# Variants of a minibinder against D-aminoacyl-tRNA deacylase

A lone tryptophan marked the modelled binding site on D-aminoacyl-tRNA deacylase from Acaryochloris marina. It lay on a helix that also carried basic side chains, near a strand available for backbone pairing.

Target sequence: MRIILQRVNESRVEVAGQIIGRIEKGLNLLVGITPSDTDQEVAWMARKCLELRIFPDQSGKLSQSVQDIEGGLLVISQFTLYGDCRKGRRPSFDKAAPGAMAEQIYEQFVTKLRASGLQVETGQFGAMMNVYIENDGPVTLILEREAESER

Starting binder sequence, 94 residues: GKTLIVEVIVEKEDEDGTEFLVIFKFESVEEREANAEEAEDMAKKLEKKYGVDIKVEFKGNKIIVRIKGKNADNVEDAVDELVQAVIQKFLSLQ

Backbone model:
């Protein structure tokens, strides 16, 4: 499971010119799913997104999580996070989960985030989306949790 | 401005969750070197705190940390605390 995690002042997603999800201060999460992902990878990633202390306190020290600031989460499916360009200009997506499997695992991830009680907004799975991201920093983290030792 | 990007890969090495590989990939060897002391100091602290064995290796722009123990919950807690500490150090240098 791969996530691009961005700290934002605001973020939104549009489909066909309509805003279908919007947050203020919080995290923008681009989520890629692989067939080997289990409840363990989903649970770990949800915990990491919720608990990582990357927000400043009053002194400017990064001591606060998105939960501590009661921030929003915008959760966007992004299968291209498993894009492989190592062998040419054409990306390969062989490690990306098939659509129905990916949607099921993505929904499990969203459900775990919603259990926090924070504002959780989503895009439309499989749709062409415009994602507008005001990165605060910038702060961008690439997080990966793998079930198998194929590294 | 600089791009604040670190890649963190957490890989389970066994089915029981008693061994993990944690890879921190930086944009440069210089950034990796700036974070090396925090990774080593935290590794020693976590070995004592959780009763786990931790090996730290440096390879190019990567810090590679292997965490192994008898108790899977202690190994997982050590992984989580290591990831938090290295991310916080990296961001503090920006």
């Amino acid at each position: 499971m791969r996530i691009i995690l961005q700290r934002v002042n605001e973020s939104r997603v549009e489909v066909a010119g309509q805003i279908i999800g919007r947050i203020e201060k919080g995290l923008n999460l681009l989520v890629g799913i692989t067939p080997s992902d289990t409840d363990q990878e989903v649970a770990w990633m949800a915990r990491k997104c919720l608990e990582l202390r990357i927000f400043p306190d009053q002194s400017g020290k990064l001591s606060q999580s998105v939960q501590d600031i009661e921030g929003g989460l915008l959760v966007i499916s992004q299968f291209t996070l498993y894009g492989d360009c190592r062998k040419g200009r054409r990306p390969s997506f062989d490690k990306a989960a098939p659509g129905a499997m990916a949607e099921q695992i993505y929904e499990q991830f969203v459900t775990k985030l919603r259990a926090s009680g924070l504002q959780v907004e989503t895009g439309q799975f499989g749709a062409m989306m415009n994602v507008y991201i005001e990165n605060d920093g910038p702060v961008t983290l690439i997080l990966e949790r793998e079930a198998e030792s194929e590294r | 401005g600089k791009t604040l990007i670190v890649e963190v890969i957490v890989e389970k090495e066994d089915e029981d969750g008693t061994e993990f590989l944690v890879i921190f990939k930086f944009e440069s060897v210089e950034e990796r070197e700036a974070n090396a002391e925090e990774a080593e100091d935290m590794a020693k602290k976590l070995e004592k705190k959780y009763g786990v064995d931790i090996k730290v290796e440096f390879k190019g722009n990567k810090i590679i940390v292997r965490i192994k123990g008898k108790n899977a919950d202690n190994v997982e807690d050590a992984v989580d605390e290591l990831v938090q500490a290295v991310i916080q150090k990296f961001l503090s240098l920006q």

All structures and binding outcomes were predicted in silico, and none was measured.

In the starting complex, the binder's first strand ran alongside target residues T140 to E146, with binder V10 against the tryptophan, W44. The binder's second helix presented E76 and D80 to the target's basic helix, Q84 and Q88 to the backbone of target R53 and L62, and I87 and L91 to a hydrophobic patch. Each step mutated the incumbent, the best design up to that point, and was compared with it.

## Step 1: E7T

E7T, in the binder's first strand, raised predicted affinity. The glutamate had rested against target I142 while holding its negative charge close to target E144. Threonine kept the I142 contact without the charge, so relief of repulsion was the likely benefit. The gain came despite the loss of binder L4's contact with target P138 and binder E76's hydrogen bond to target W44. The mutation was carried forward.

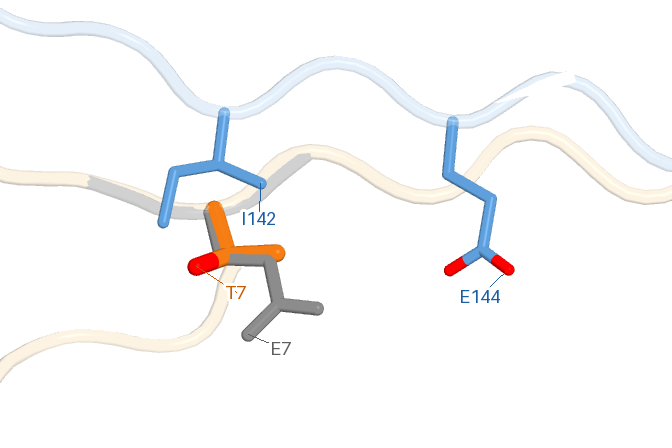
E7T with the old side chain in gray, the new one in orange, and target I142 and E144 in blue. In every panel, a dashed line is a polar contact in that particular model; a bond that most other predictions lack is treated as absent in the text.

## Step 2: I9K and Q84E

Together, I9K in the first strand and Q84E in the second helix made the modelled interaction slightly stronger. Lysine retained the isoleucine's contact with target E144 and also reached E146, placing a positive side chain beside acidic ones. At position 84, glutamate preserved the hydrogen bond to the backbone of target R53, formed a salt bridge with its side chain and touched L52.

Both mutations plausibly improved charge matching, but their contributions could not be separated. Both joined the incumbent.

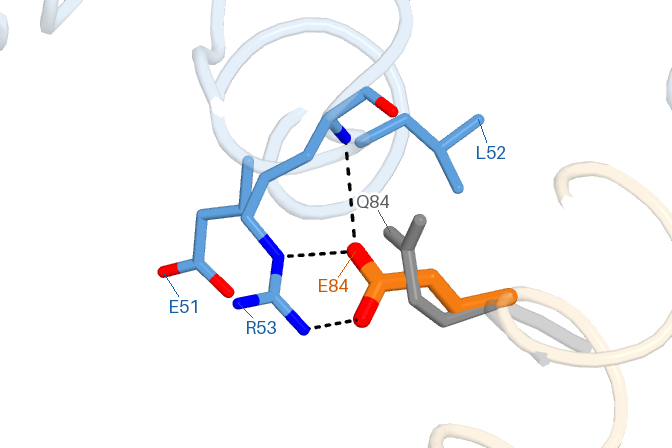
Q84E beside target E51, L52 and R53.

## Step 3: D14S

Predicted affinity was essentially unchanged by D14S, farther along the first strand. Aspartate had only grazed target E148, whereas serine engaged it through a backbone hydrogen bond. Nearby, binder K12 and E13 gained contacts with target E148 and R151, respectively, but binder K9 and K12 lost interactions with target E146. These changes may have offset one another, and the incumbent was retained.

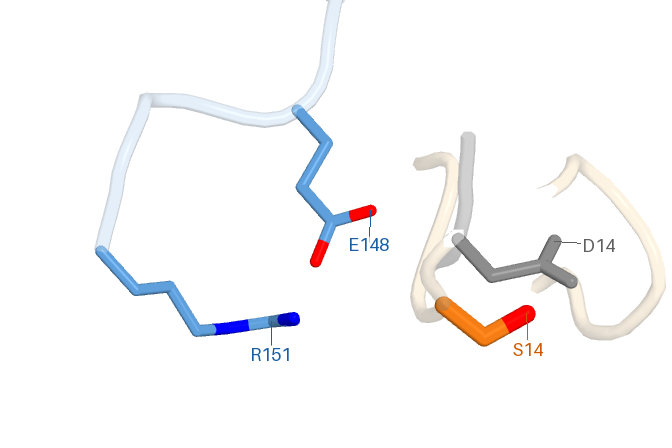
D14S with target E148 and R151.

## Step 4: Q88E

The second-helix mutation Q88E performed about as well as the incumbent in silico. Glutamine had hydrogen-bonded to the backbone of target R53 and L62. Glutamate, which lacks the amide donor, made only marginal contact with target K61 and L62. New backbone bonds from binder L4 and V6 to target P138 and T140 may have compensated. Q88 stayed in place.

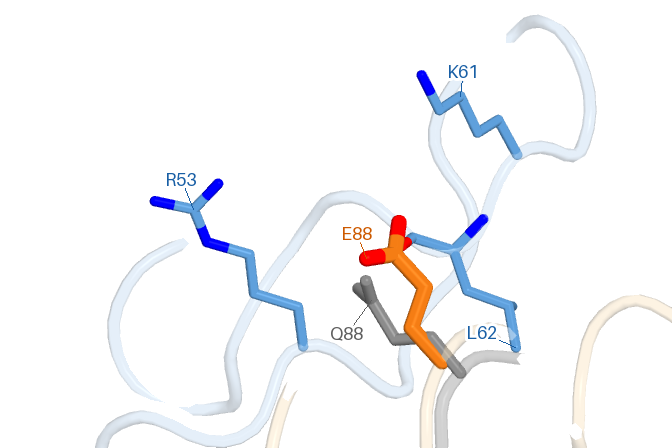
Q88E near target R53, K61 and L62.

## Step 5: K9N

With K9N, the strength of the modelled interaction stayed about the same. Lysine had lain against target E144 and E146, and asparagine hydrogen-bonded to both. Elsewhere, binder E13 gained a salt bridge with target R151, while binder E84 lost its hydrogen bond to the target R53 backbone. A positive charge therefore seemed dispensable at this strand position. The mutation was not adopted.

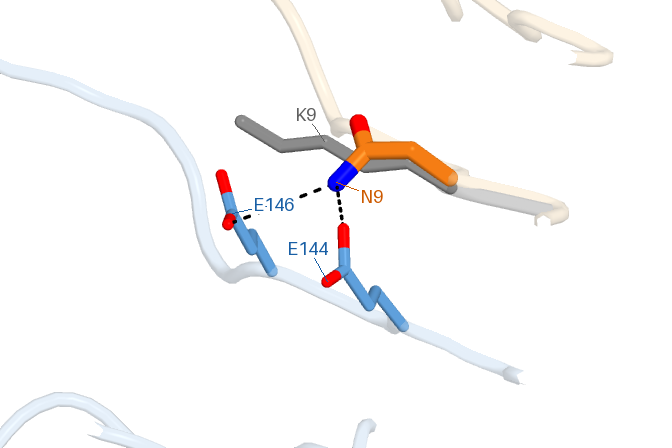
K9N alongside target E144 and E146.

## Step 6: E84D and L91W

The variant combining E84D and L91W, both in the second helix, underperformed in silico. Aspartate, shorter than glutamate by a methylene group, gave up the contacts with target L52 and R53 and formed a salt bridge with K48 instead. Tryptophan at position 91 kept the leucine's contacts with target L62 and V139 but exchanged I54 for L141.

Reduced reach at 84, added bulk at 91 or both could have been responsible. Neither mutation was kept.

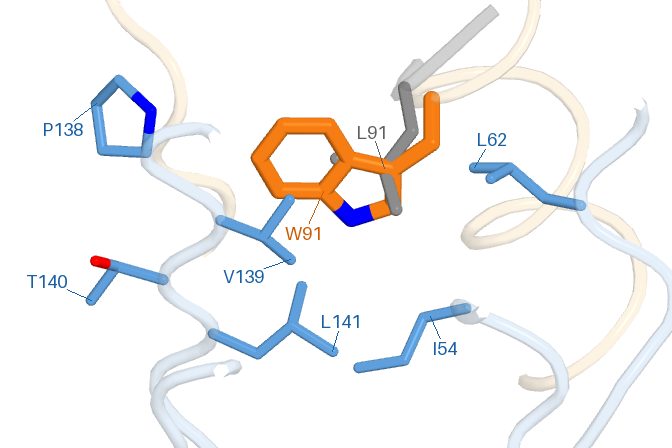
L91W among target I54, L62, P138, V139, T140 and L141.

## Step 7: F20D

Predicted affinity fell with F20D, in the binder's second strand. The phenylalanine ring had leaned on target R145, which the aspartate scarcely reached despite its complementary charge. The binder also moved: its L4 switched backbone partners from target T140 to I142, and its V8 lost backbone bonding to I142. This slippage of the paired strands may have cost more than the local change. The incumbent stood.

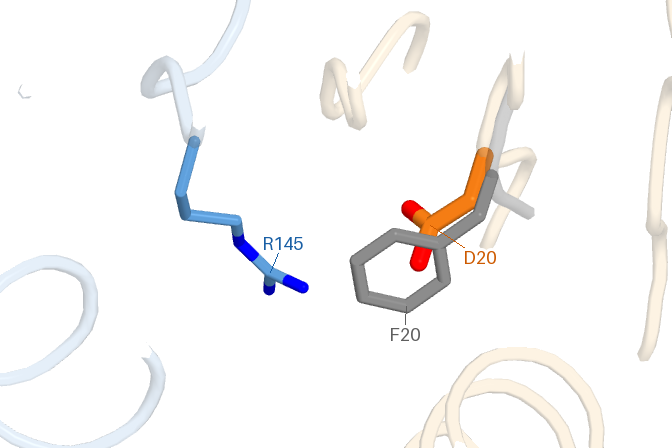
F20D next to target R145.

## Step 8: V6I and L91P

Pairing V6I in the first strand with L91P in the second helix left predicted affinity roughly level. Isoleucine, branched at the beta carbon like valine, maintained backbone bonding to target I142. Proline, which generally suits helices poorly, made no consistent contact where leucine had met target I54, L62 and V139.

The binder settled differently, with its E13 forming a salt bridge to target R145 and its F20 and E76 engaging target W44. Those gains may have masked a loss at position 91, so neither mutation was shown to be neutral alone. Both were set aside.

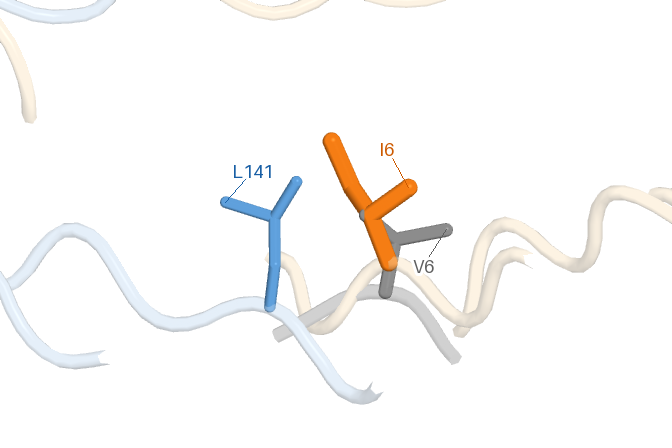
V6I beside target L141.

## Step 9: T7W

T7W made no appreciable difference to the strength of the modelled interaction. Like threonine, tryptophan contacted target I142, and it added a hydrogen bond to E144, while binder K9 gained a salt bridge with target E146. Since a small and a large neutral residue fared alike, the absence of negative charge appeared to matter more than size here. T7 was retained.

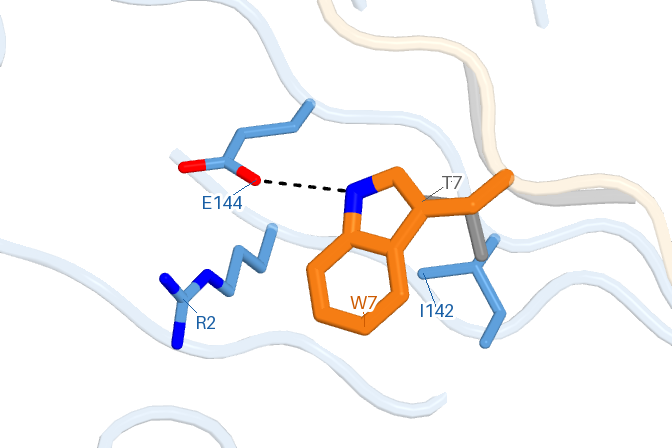
T7W with target R2, I142 and E144.

## Step 10: Q88A

The modelled interaction became weaker with Q88A. Alanine could not replace the glutamine's hydrogen bonds to the backbone of target R53 and L62, and it found no lasting contact of its own. One helical turn away, binder E84 also lost its hold on target L52 and R53, including the salt bridge.

Glutamate at 88 had been tolerated without those hydrogen bonds, which suggested that a long polar side chain helped seat this part of the helix. The incumbent kept Q88.

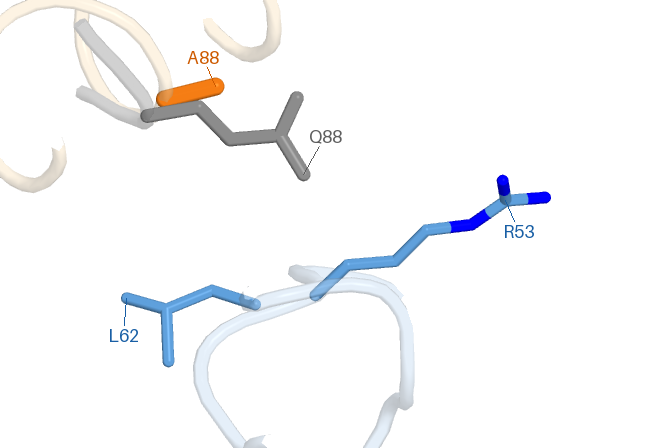
Q88A near target R53 and L62.

## Step 11: L91W

Introduced alone, L91W lowered predicted affinity. Tryptophan preserved the leucine's contacts with target I54, L62 and V139 and extended to L141. However, binder I5, K9 and E84 lost contact with target I142, E146 and L52, respectively. The bulky ring may have been accommodated at the expense of fit elsewhere, and it could have contributed to the result of step 6. It was not carried forward.

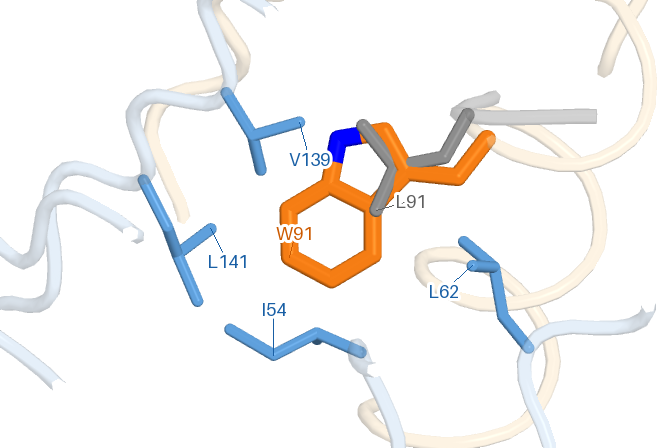
L91W against target I54, L62, V139 and L141.

## Step 12: F20Q

F20Q outperformed the incumbent in silico by a large margin. The phenylalanine's contact with target R145 disappeared, and glutamine only brushed W44 and K48, so its own contacts did not explain the gain.

The binder adopted a new position in which its V6 gained backbone bonding to target T140 and contact with L141, and its V8 met target W44. Backbone bonds from binder L4 to target T140 and from binder V10 to target E146 were lost. Closer hydrophobic packing in the middle of the strand probably outweighed these losses at its ends. Removing the ring was evidently not sufficient, given the F20D result; glutamine's neutrality or length may have permitted this arrangement. The variant became the incumbent.

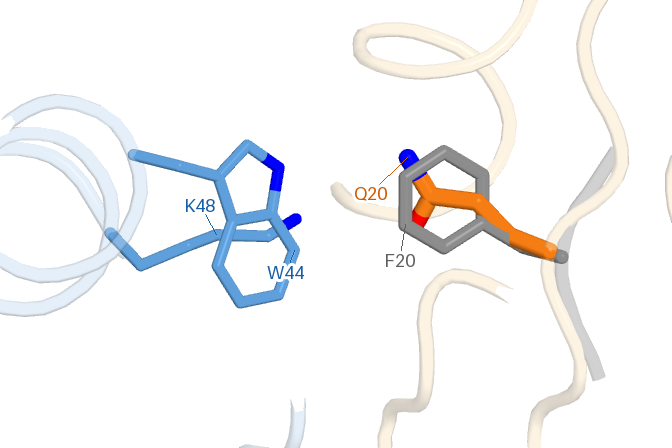
F20Q with target W44 and K48, the old binder superimposed on the new pose.

## Step 13: V6L and E76M

Predicted affinity dropped when V6L in the first strand was combined with E76M in the second helix. Valine had bonded to the backbone of target T140 and I142 and contacted L141. Leucine instead paired with I142 and E144 and contacted L143, a slide of two residues along the target strand. At position 76, methionine still touched target W44 but lacked the glutamate's hydrogen bond to it and its salt bridges with R47 and K48.

Either the altered strand register or the lost charge pairing could have accounted for the decline. Both mutations were discarded.

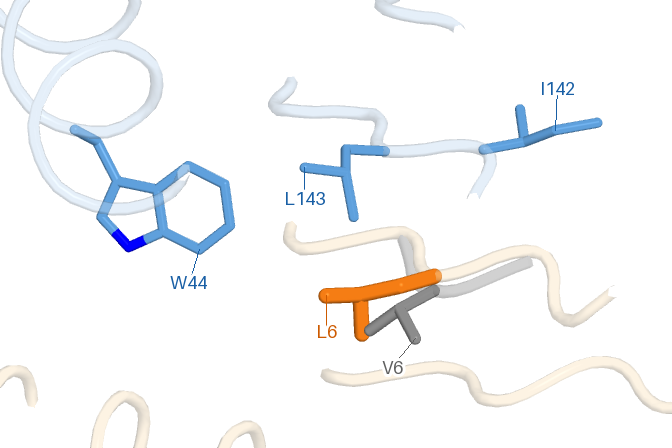
V6L with target W44, I142 and L143, the old binder overlaid on the new pose.

## Step 14: L4T and E13Q

L4T, in the loop before the first strand, and E13Q, within that strand, together weakened the modelled interaction. Position 4 made only glancing contact with target T140 as either residue. Glutamine at 13 kept the backbone hydrogen bond with target E148 but replaced the salt bridge to R145 with a hydrogen bond.

Binder V6 also lost its interactions with target T140 and L141, and binder D80 its salt bridge with target R47. Loss of charge at 13 was a plausible cause, although an effect of L4T on the adjoining strand could not be excluded. The incumbent was unchanged.

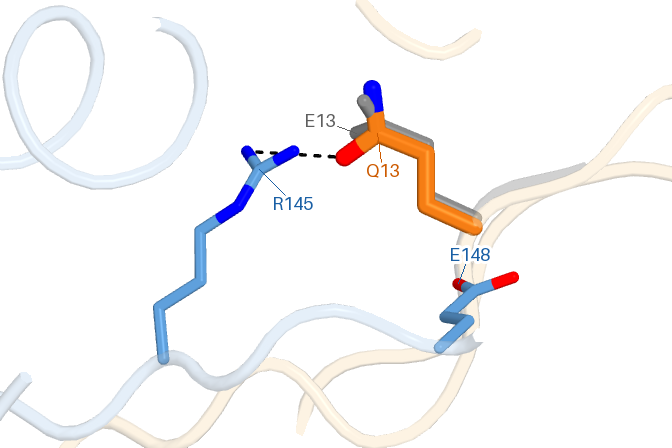
E13Q beside target R145 and E148.

## Step 15: V6Q

Predicted affinity fell sharply with V6Q. Like leucine in step 13, glutamine left the valine's place at target L141 for L143, and its backbone paired with I142 and E144. Binder T7 and V8 lost their interactions with target I142, and V8 also parted from L143.

Isoleucine had shown no such move to E144, so a hydrophobic, beta-branched residue at position 6 seemed to help hold the register, although only glutamine was tested alone. V6 was kept.

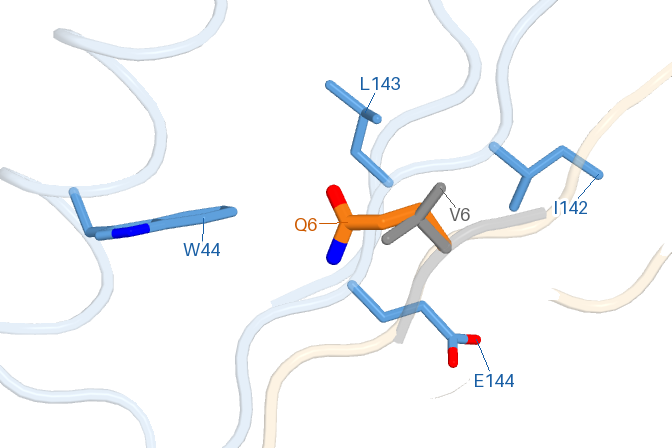
V6Q with target W44, I142, L143 and E144, the old binder aligned to the new pose.

## Final design

The best design overall was the step 12 variant, which carried E7T, I9K, F20Q and Q84E. It far outperformed the starting binder in silico, and its interface was predicted with confidence.

Final binder sequence: GKTLIVTVKVEKEDEDGTEQLVIFKFESVEEREANAEEAEDMAKKLEKKYGVDIKVEFKGNKIIVRIKGKNADNVEDAVDELVEAVIQKFLSLQ

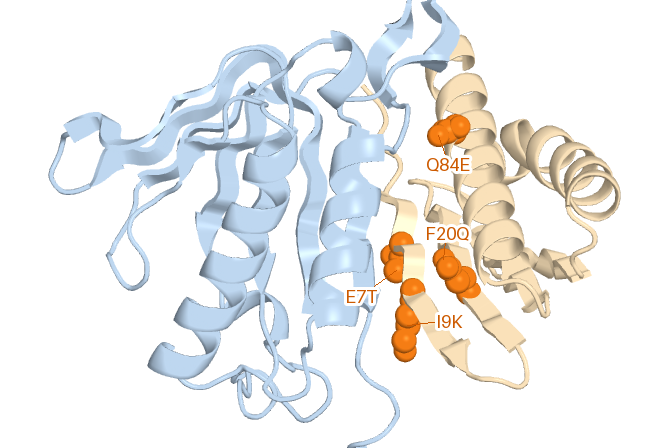
The whole final complex, with the target in pale blue, the binder in pale orange and the side chains that differ from the start as orange spheres.

## What the target wants from a binder

The predictions favored a binder strand paired with target T140 to E144, with valines at binder positions 6, 8 and 10 covering target L141, L143 and W44. Position 7, near target E144, did best uncharged, whether small or large, and position 9 accepted lysine or asparagine. Glutamine was preferred at 20, apparently for its effect on how the binder sat.

On the binder helix, the favored design placed acidic residues at 76 and 80 against target R47 and K48, and glutamate at 84 against target R53. Binder E13 similarly met target R145, though none of these charges was tested in isolation. A long polar side chain suited position 88, while aliphatic residues at 87 and 91 covered the patch around target L62 and V139.

The predictions disfavored glutamine at 6, glutamate at 7, aspartate at 20, alanine at 88 and tryptophan at 91. Extra local contacts did not reliably raise predicted affinity, and every variant that slid the strand far enough to pair binder L4 with target I142 underperformed in silico.